Designing a minibinder against a DUF736 protein

A tryptophan on one strand of the target offers its broad ring to the binder, near lysines and a patch rich in alanine. The target is a DUF736 domain-containing protein from Alphaproteobacteria, and its partner is a helical minibinder of 88 residues. All structures and binding effects here are computed rather than measured, so they may be mistaken.

Target sequence: MSSKLASLTKNDKDIFVGTLATMAVRTRISIVPNAKAHGDQPDYRIFANGDYEIGAAWKKMSETTGNEYLSVKMAAPELGAMAIYANVIALDQIGEDNVTHLMLWSAREPQASASQMAA

Starting binder: MPTITERVMAAYDRNPEAATRALGELPGLLVTNPETARRLFESALRVLRDPDASEEQRRDDLRMAAWYLERQPDPERLLEMVERMAAQ

Co-folded model of the target and the binder:
């Protein structure tokens, strides 16, 4: 079962913004393009409350649909003892309040499971 | 000229157990949020030690570890530690 961690709006500068909501925390986050020095660096950095860095994301392609998604890794004391893995997927249609993407929790599954969720 | 990520992956490919141990023994990592770095490194080490983890999961977590290593004050010294241990 995949829990929704955030509803996100991607703006025209390729920045995703929304509210991360867990049992312990409800805070604004932004997923901001990273100026990469090389291809293995993350495509995005993730910040809470404007400037508190909590993680990173890499672009990936779903094997099932060919759709792009973001593979997210985040951690902070407020998020618990363990890192959180999630996938950011695009909605088929723009949702309420201009939501364009969802961040869905992932249980650290094999590569095939992550690709299926992005379907 | 190989990137830090390429060198970390080469060390891992040469000796996965020694490279994983070296990554876990790196001295205090300096990042904007040290607890984030610690949790992400611990998570990566669990994947690298899991015999059932996929190749893609291992590569993903090596990329995360390498990125945090790149952001340290002296990443070359830390990388040399990993490479030396992997060569043993």
């Amino acid at each position: 079962m995949s829990s929704k961690l955030a509803s996100l709006t991607k703006n025209d500068k390729d920045i995703f913004v929304g509210t991360l909501a867990t049992m312990a925390v409800r805070t604004r986050i932004s997923i901001v393009p990273n100026a990469k020095a090389h291809g293995d660096q993350p495509d995005y950095r993730i910040f809470a409350n404007g400037d508190y860095e909590i993680g990173a994301a890499w672009k990936k392609m779903s094997e099932t649909t060919g759709n792009e998604y973001l593979s997210v890794k985040m951690a902070a004391p407020e998020l618990g003892a363990m890192a959180i893995y999630a996938n950011v997927i695009a909605l088929d249609q723009i949702g309420e309040d201009n939501v364009t993407h969802l961040m869905l929790w992932s249980a650290r599954e094999p590569q095939a499971s992550a690709s299926q969720m992005a379907a | 000229m190989p990137t830090i990520t390429e060198r970390v992956m080469a060390a891992y490919d040469r000796n996965p157990e020694a490279a994983t141990r070296a990554l876990g023994e790196l001295p205090g990592l300096l990042v904007t949020n040290p607890e984030t770095a610690r949790r992400l490194f611990e998570s990566a080490l669990r994947v690298l030690r899991d015999p059932d983890a996929s190749e893609e999961q291992r590569r993903d977590d090596l990329r995360m570890a390498a990125w945090y290593l790149e952001r340290q004050p002296d990443p070359e010294r830390l990388l040399e530690m990993v490479e030396r241990m992997a060569a043993q």

The binder meets the target mainly through its third and fourth helices. Every edit is made in the binder, and each design is compared with the parent sequence, meaning the best one so far.

Problem: Would V47K with E70A strengthen the binder's grip on the target?

Solution: No, the predicted grip is far weaker. In the parent sequence, binder Glu70 hydrogen-bonds to target His38 and Gln41, which an alanine side chain cannot do. Binder Val47 has no lasting contact, though a charge there might disturb its helix. The design has no reliable placement on the target, and neither edit can be singled out.

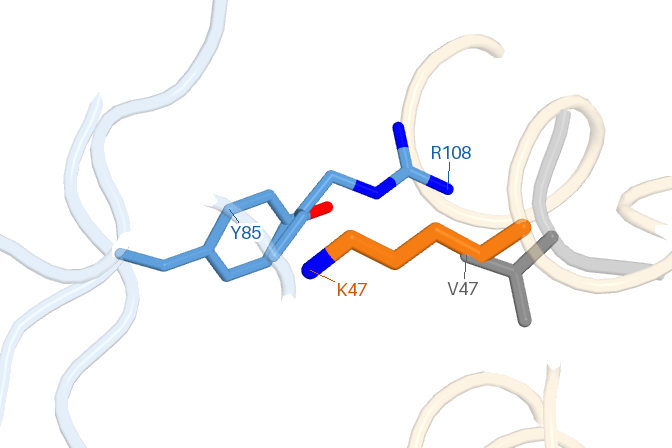
V47K overlaid on the parent pose, with the old side chain gray, the new one orange, and target Tyr85 and Arg108 blue. Throughout, dashed lines are the polar contacts of just the one model drawn; only those that persist from model to model count as bonds in the text.

Problem: Classify the design with T5V, N33D, T36L and V47I as affinity-enhancing, affinity-reducing or neutral.

Solution: Affinity-reducing, by prediction. Before the edits, binder Thr5 rests against target Asp40, binder Asn33 hydrogen-bonds to target Tyr52, and binder Thr36 fits against target Ile54 and Ala75. A larger leucine or a new negative charge may suit this patch poorly, but the new pose is too uncertain to tell.

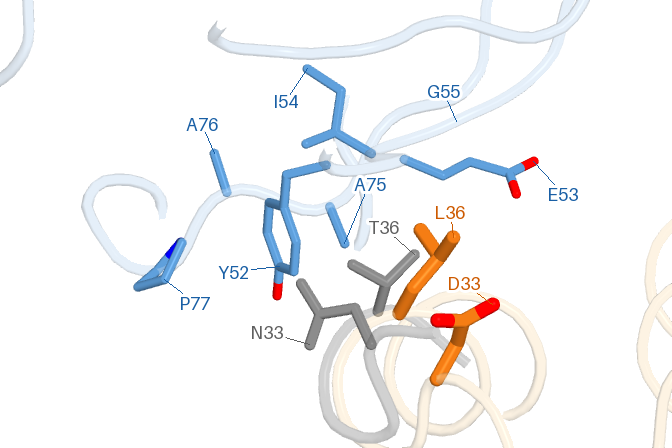
T36L and N33D beside target Tyr52, Ile54 and Ala75.

Problem: Is the design with D50N and D61E worth synthesizing for tighter binding?

Solution: Yes, very likely, as predicted binding is far stronger. Binder Asp61 only grazes target Lys73 and Tyr85. Glutamate, one carbon longer, forms a salt bridge with that lysine, and it hydrogen-bonds to the tyrosine while lying against it. Binder position 50 has no steady contact before or after, so reach is the likelier explanation, although the edits are not tested apart. Both enter the parent sequence.

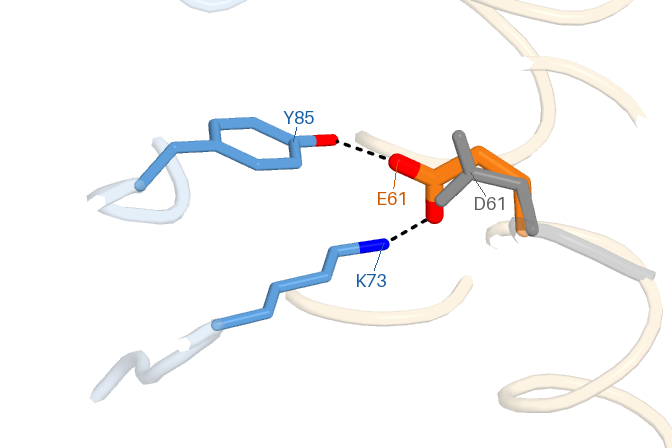
D61E with target Lys73 and Tyr85.

Problem: Do E56N, Q57L, D60L and R63Y make the association less stable?

Solution: Yes, the modelled association is much less stable, and no dependable pose emerges. Binder Glu56 and Asp60 originally pair with target Lys60, while binder Arg63 pairs with target Asp40 and leans on Trp58. Binder Gln57 only brushes the target. Erasing so much complementary charge from the fourth helix plausibly explains the loss.

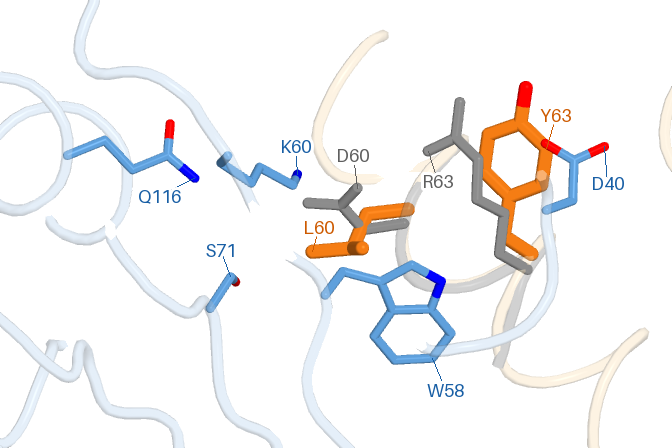
R63Y and D60L overlaid on the parent pose near target Asp40, Trp58 and Lys60.

Problem: Would T5H, S43M, E61V and R63K tighten the binder's hold?

Solution: No, the computed hold is far weaker. Binder Ser43 and Glu61 hydrogen-bond to target Tyr85, and their nonpolar replacements are ill suited to that job. Valine also cannot pair with target Lys73. The other edits alter the neighbours of target Asp40, and without a trustworthy pose the blame cannot be divided.

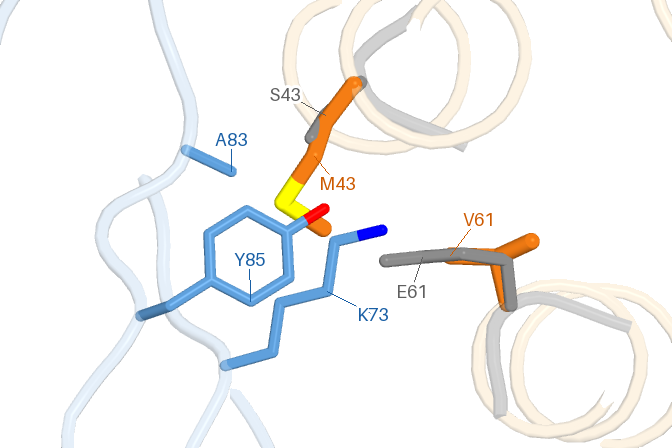
S43M and E61V overlaid on the parent pose near target Lys73, Ala83 and Tyr85.

Problem: Is T36Q with Q57R affinity-enhancing, affinity-reducing or neutral?

Solution: Strongly affinity-reducing in the prediction. Locally, binder Gln36 hydrogen-bonds to the target backbone at Ile54 and Ala75, and binder Arg57 does so at target Arg108. Yet binder Asn33 loses its bond to the backbone of target Glu53, and binder Arg39 and Leu40 lose touch with target Ala76 and Met74, respectively. The longer glutamine may be wedging its neighbours away.

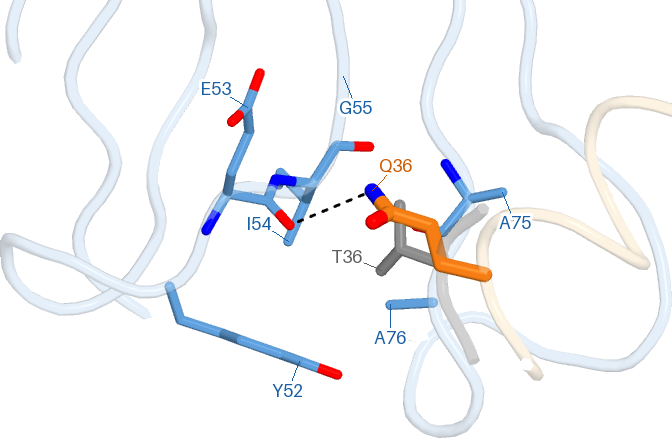
T36Q among target Tyr52, Ile54, Ala75 and Ala76.

Problem: If tighter binding is the goal, is the design with E6L, R39K, L40F and D60L worth making?

Solution: No, it is expected to bind far worse. Binder Arg39 and Leu40 normally cover the target from Lys73 to Pro77, where a shorter lysine and a bulky phenylalanine may fit badly. D60L also removes a partner of target Lys60, whereas binder Glu6 is peripheral. The design finds no convincing pose to confirm these explanations.

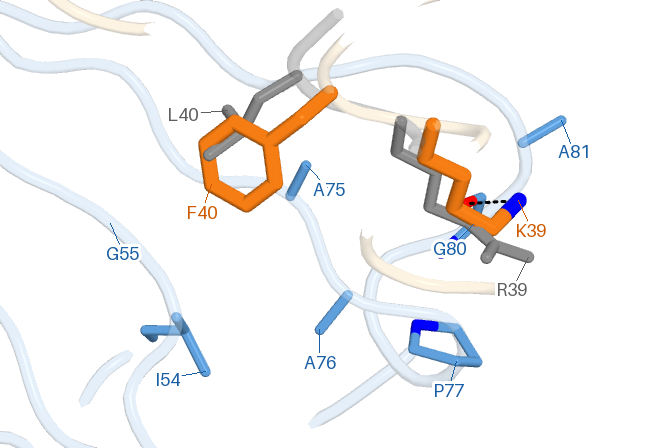
R39K and L40F near target Ile54, Ala75, Pro77 and Gly80.

Problem: Do T3S, N33D, T36L and E61D destabilize the complex?

Solution: Yes, predicted stability falls sharply, and the binder's placement becomes uncertain. E61D restores the short side chain that scarcely reaches target Lys73 and Tyr85, and T3S trims the residue beside target His38. N33D and T36L appear together in a losing design again, which casts suspicion on them without isolating either.

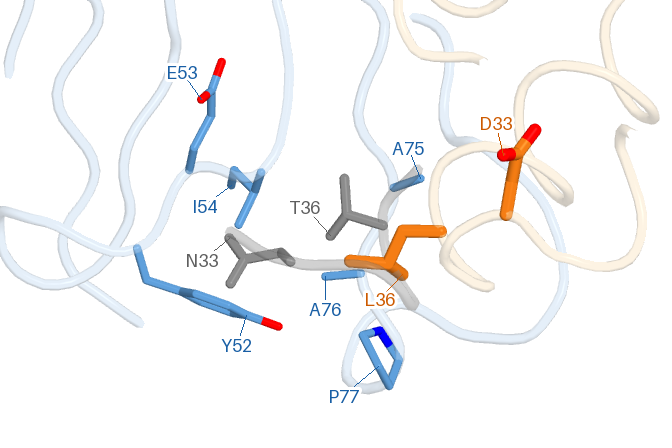
T36L and N33D with target Tyr52, Glu53, Ile54 and Ala75.

Problem: Would T32G strengthen the grip?

Solution: Yes, it strengthens predicted binding. Neither threonine nor glycine at this binder loop position holds a contact with the target, so contacts do not explain the gain. Glycine allows unusual backbone angles and might ease the turn into the third helix. T32G joins the parent sequence.

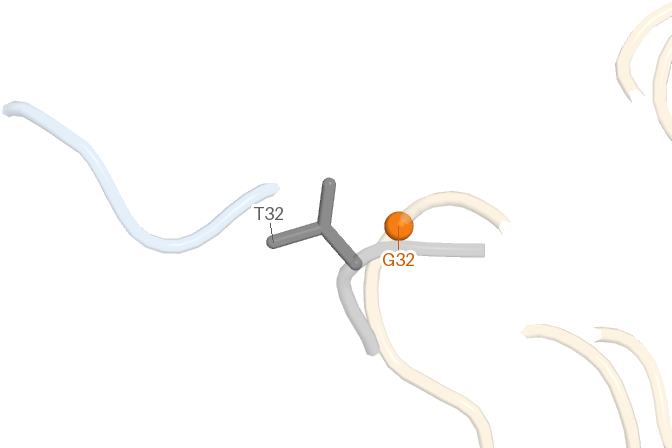
T32G, with no target residue close enough to draw.

Problem: Classify R39K as enhancing, reducing or leaving affinity unchanged.

Solution: It greatly reduces computed affinity. Binder Lys39 still lies along target Ala75, Ala76 and Pro77 and bonds to the Gly80 backbone, but it misses Ala81. Elsewhere, binder Asn33 gains a hydrogen bond to target Tyr52, and binder Glu70 stops pressing against target Gln41. Since the charge is unchanged, arginine's length and flat tip probably matter here.

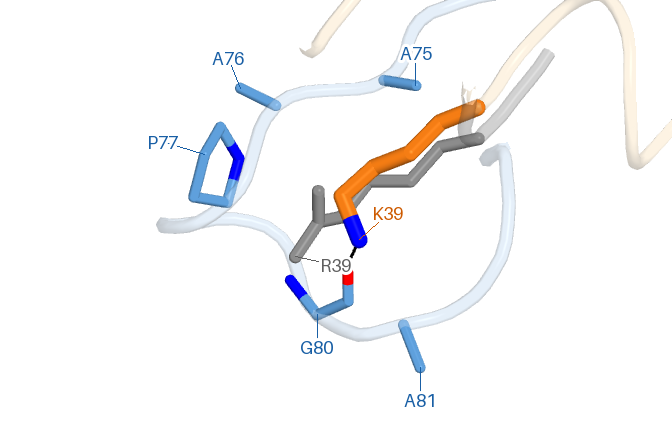
R39K beside target Ala75, Ala76, Pro77, Gly80 and Ala81.

Problem: Does the design with E35S, E42Q, R46M and E70D merit synthesis as a tighter binder?

Solution: No, its predicted binding is much worse. Binder Ser35 and Met46 keep the contacts with target Pro77 and Met82, and binder Gln42 gives up only a faint one. Binder Asp70 bonds to target Gln41 but no longer to His38, so shorter reach may be the cost. Binder Asn33 also loses its bond to the target backbone, while binder Glu61 regains a salt bridge with target Lys73 that is absent from the current parent.

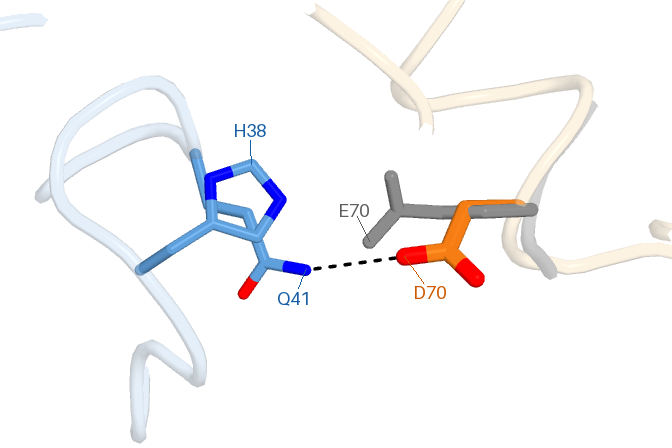
E70D with target His38 and Gln41.

Problem: Do R39E, A44I, R63M and Y68L make the association less stable?

Solution: Yes, far less stable in the model, with no credible pose. R39E puts a shorter, negative side chain beside the target backbone at Gly80, where arginine donates a hydrogen bond. R63M removes the charge facing target Asp40. Binder Ala44 and Tyr68 hardly meet the target, so the arginine edits are the likelier causes.

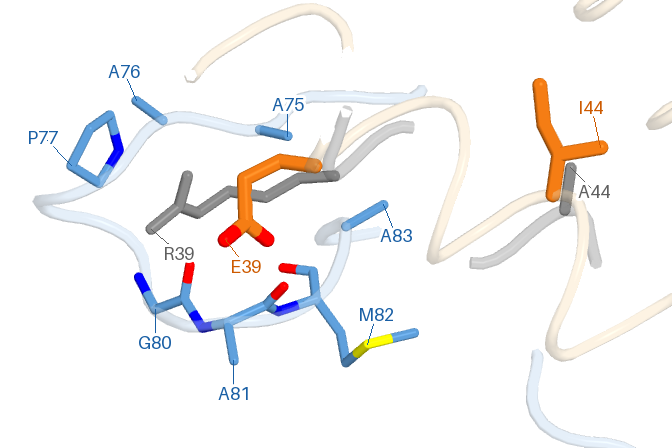
R39E and A44I overlaid on the parent pose near target Pro77, Gly80 and Ala83.

Problem: Would I4V improve the binder's hold?

Solution: No, predicted binding stays roughly where it is. Binder position 4, in the first helix, makes no persistent target contact with either side chain. The edit is not kept.

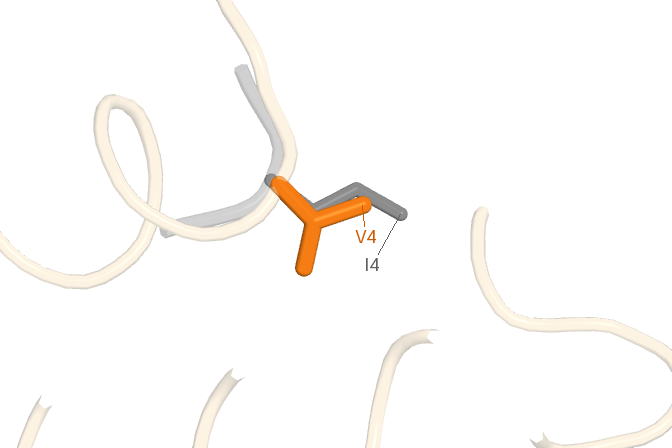
I4V, with no target residue within drawing range.

Problem: Is R63V affinity-enhancing, affinity-reducing or neutral?

Solution: Affinity-reducing, by a large predicted margin. Binder Val63 still touches target Trp58 but cannot form the salt bridge with Asp40. Binder Glu56 also loses its pairing with target Lys60, and binder Glu70 its packing against target Gln41. This lone edit suggests that a small nonpolar contact with the tryptophan cannot replace a long, positive side chain.

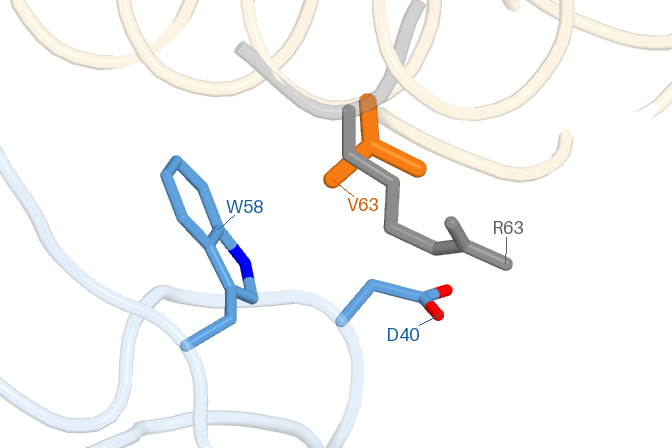
R63V beside target Asp40 and Trp58.

Problem: Is the design with T36V, F41L, D52N and M85R worth synthesizing for a tighter complex?

Solution: Yes, probably, since predicted binding improves. Binder Val36 gives up threonine's hydrogen bond to the backbone of target Ala75, but its packing spreads from target Ile54 and Ala75 to Tyr52 and Ala76. Valine keeps threonine's compact shape and may better suit this largely nonpolar patch. Binder Leu41 and Arg85 have no steady target contact, and binder Asn52 only skims target Pro110 and Gln111, yet any of them could contribute. All four edits pass into the parent sequence.

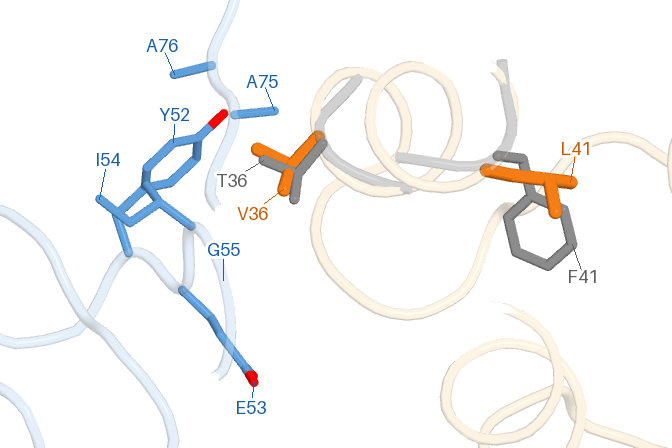
T36V and F41L with target Tyr52, Ile54, Ala75 and Ala76.

Problem: Does Y68F make the complex less stable?

Solution: No, computed stability is about the same. Neither ring at binder position 68 steadily engages the target. Target Lys73 gains a backbone hydrogen bond with binder Leu40 and a salt bridge with binder Glu61, to no clear benefit. The parent sequence keeps its tyrosine.

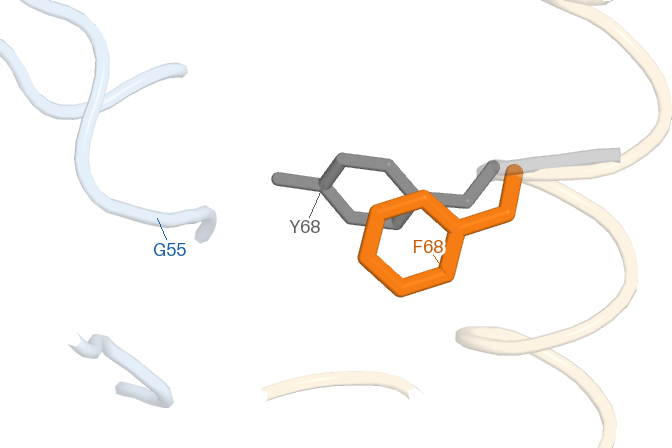
Y68F near target Gly55.

Problem: Would R46F with R63K strengthen the grip?

Solution: No, the modelled grip hardly changes. Binder Phe46 rests on target Met82 as arginine does, and binder Lys63 preserves the salt bridge with target Asp40 and the contact with Trp58. Unlike binder position 39, position 63 seems to accept either long, positive residue, which hints that the earlier design containing R63K suffers from its other edits. Neither edit is carried forward.

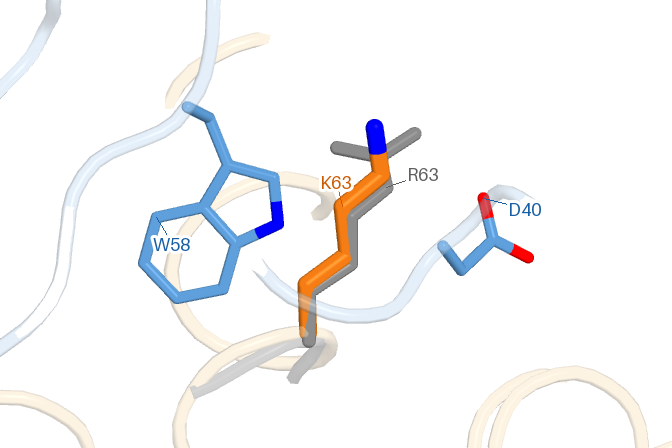
R63K beside target Asp40 and Trp58.

Problem: Classify L45I as affinity-enhancing, affinity-reducing or neutral.

Solution: Neutral, by prediction. Binder position 45 lies in the third helix, but neither isomer has a lasting contact with the target. The parent sequence stays as it is.

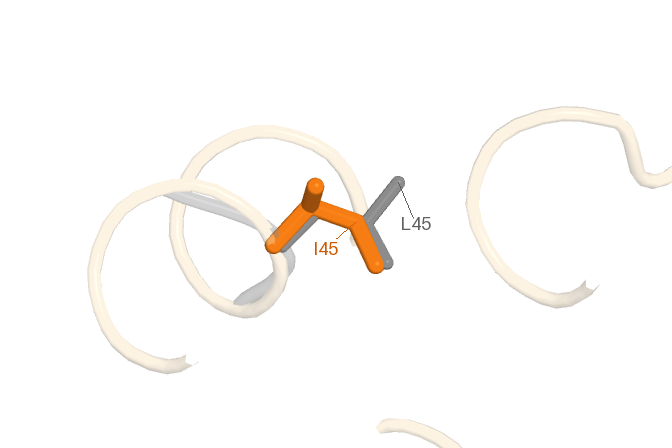
L45I, with no target residue near enough to show.

Problem: Is the design with E35A, E56L, D60R and E61R worth making for tighter binding?

Solution: No, it is expected to bind far worse. In the parent sequence, binder Glu56 and Asp60 pair with target Lys60, and the aspartate also pairs with target Arg108. Binder Glu61 bonds to target Tyr85 near Lys73, and binder Glu35 touches target Pro77. The edits turn an acidic face positive opposite a positive surface, so repulsion is a reasonable inference, though no settled pose is available to check it.

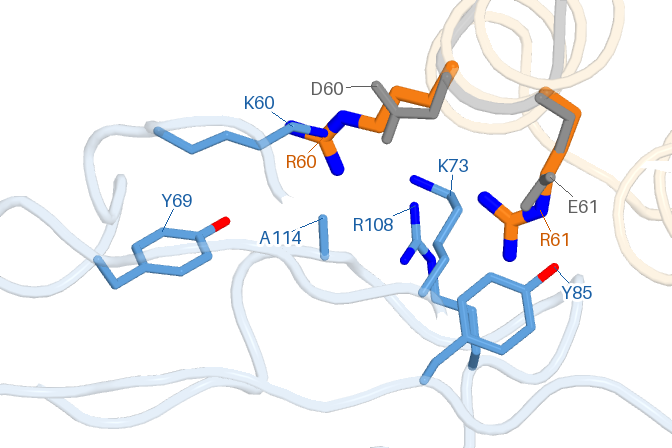
D60R and E61R overlaid on the parent pose near target Lys60, Lys73, Tyr85 and Arg108.

The best design overall carries T32G, T36V, F41L, D50N, D52N, D61E and M85R. It has a confidently modelled interface and is predicted to bind far better than the starting binder.

Final binder: MPTITERVMAAYDRNPEAATRALGELPGLLVGNPEVARRLLESALRVLRNPNASEEQRRDELRMAAWYLERQPDPERLLEMVERRAAQ

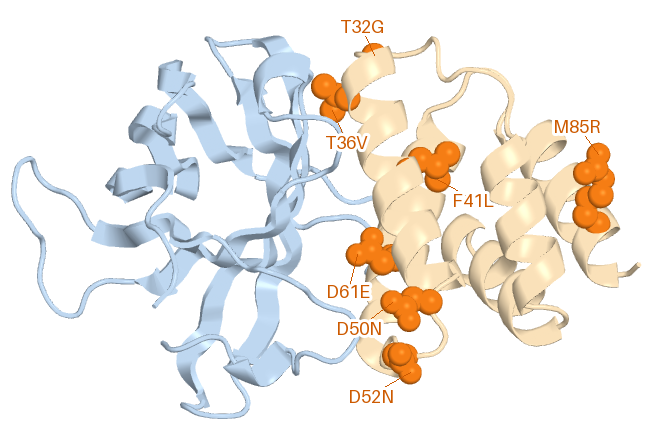
The final complex, with the target pale blue, the binder pale orange and the side chains that differ from the start as orange spheres.

On the binder's third helix, the predictions favor a close fit to the target surface around Ile54 and Ala75. That means a compact, branched residue at binder position 36, valine in the best design, and arginine at 39 to stretch along the target loop to Gly80 and Ala81. Binder Asn33 and Leu40 flank this patch, though neither is tested alone. Binder position 46 appears more forgiving, meeting target Met82 with either arginine or phenylalanine.

On the fourth helix, the predictions favor matching charges with enough reach. Acidic binder residues at 56 and 60 face target Lys60, glutamate at 61 reaches target Tyr85 and sometimes Lys73, and glutamate at 70 spans target His38 and Gln41. Arginine or lysine at binder position 63 pairs with target Asp40 while lying on Trp58. Binder Met64 and Trp67, never edited, add packing. The changes to avoid, by these predictions, are longer side chains at binder position 36, replacing its Arg39 even with lysine, shortening its glutamates at 61 and 70, and removing or reversing the paired charges of the fourth helix.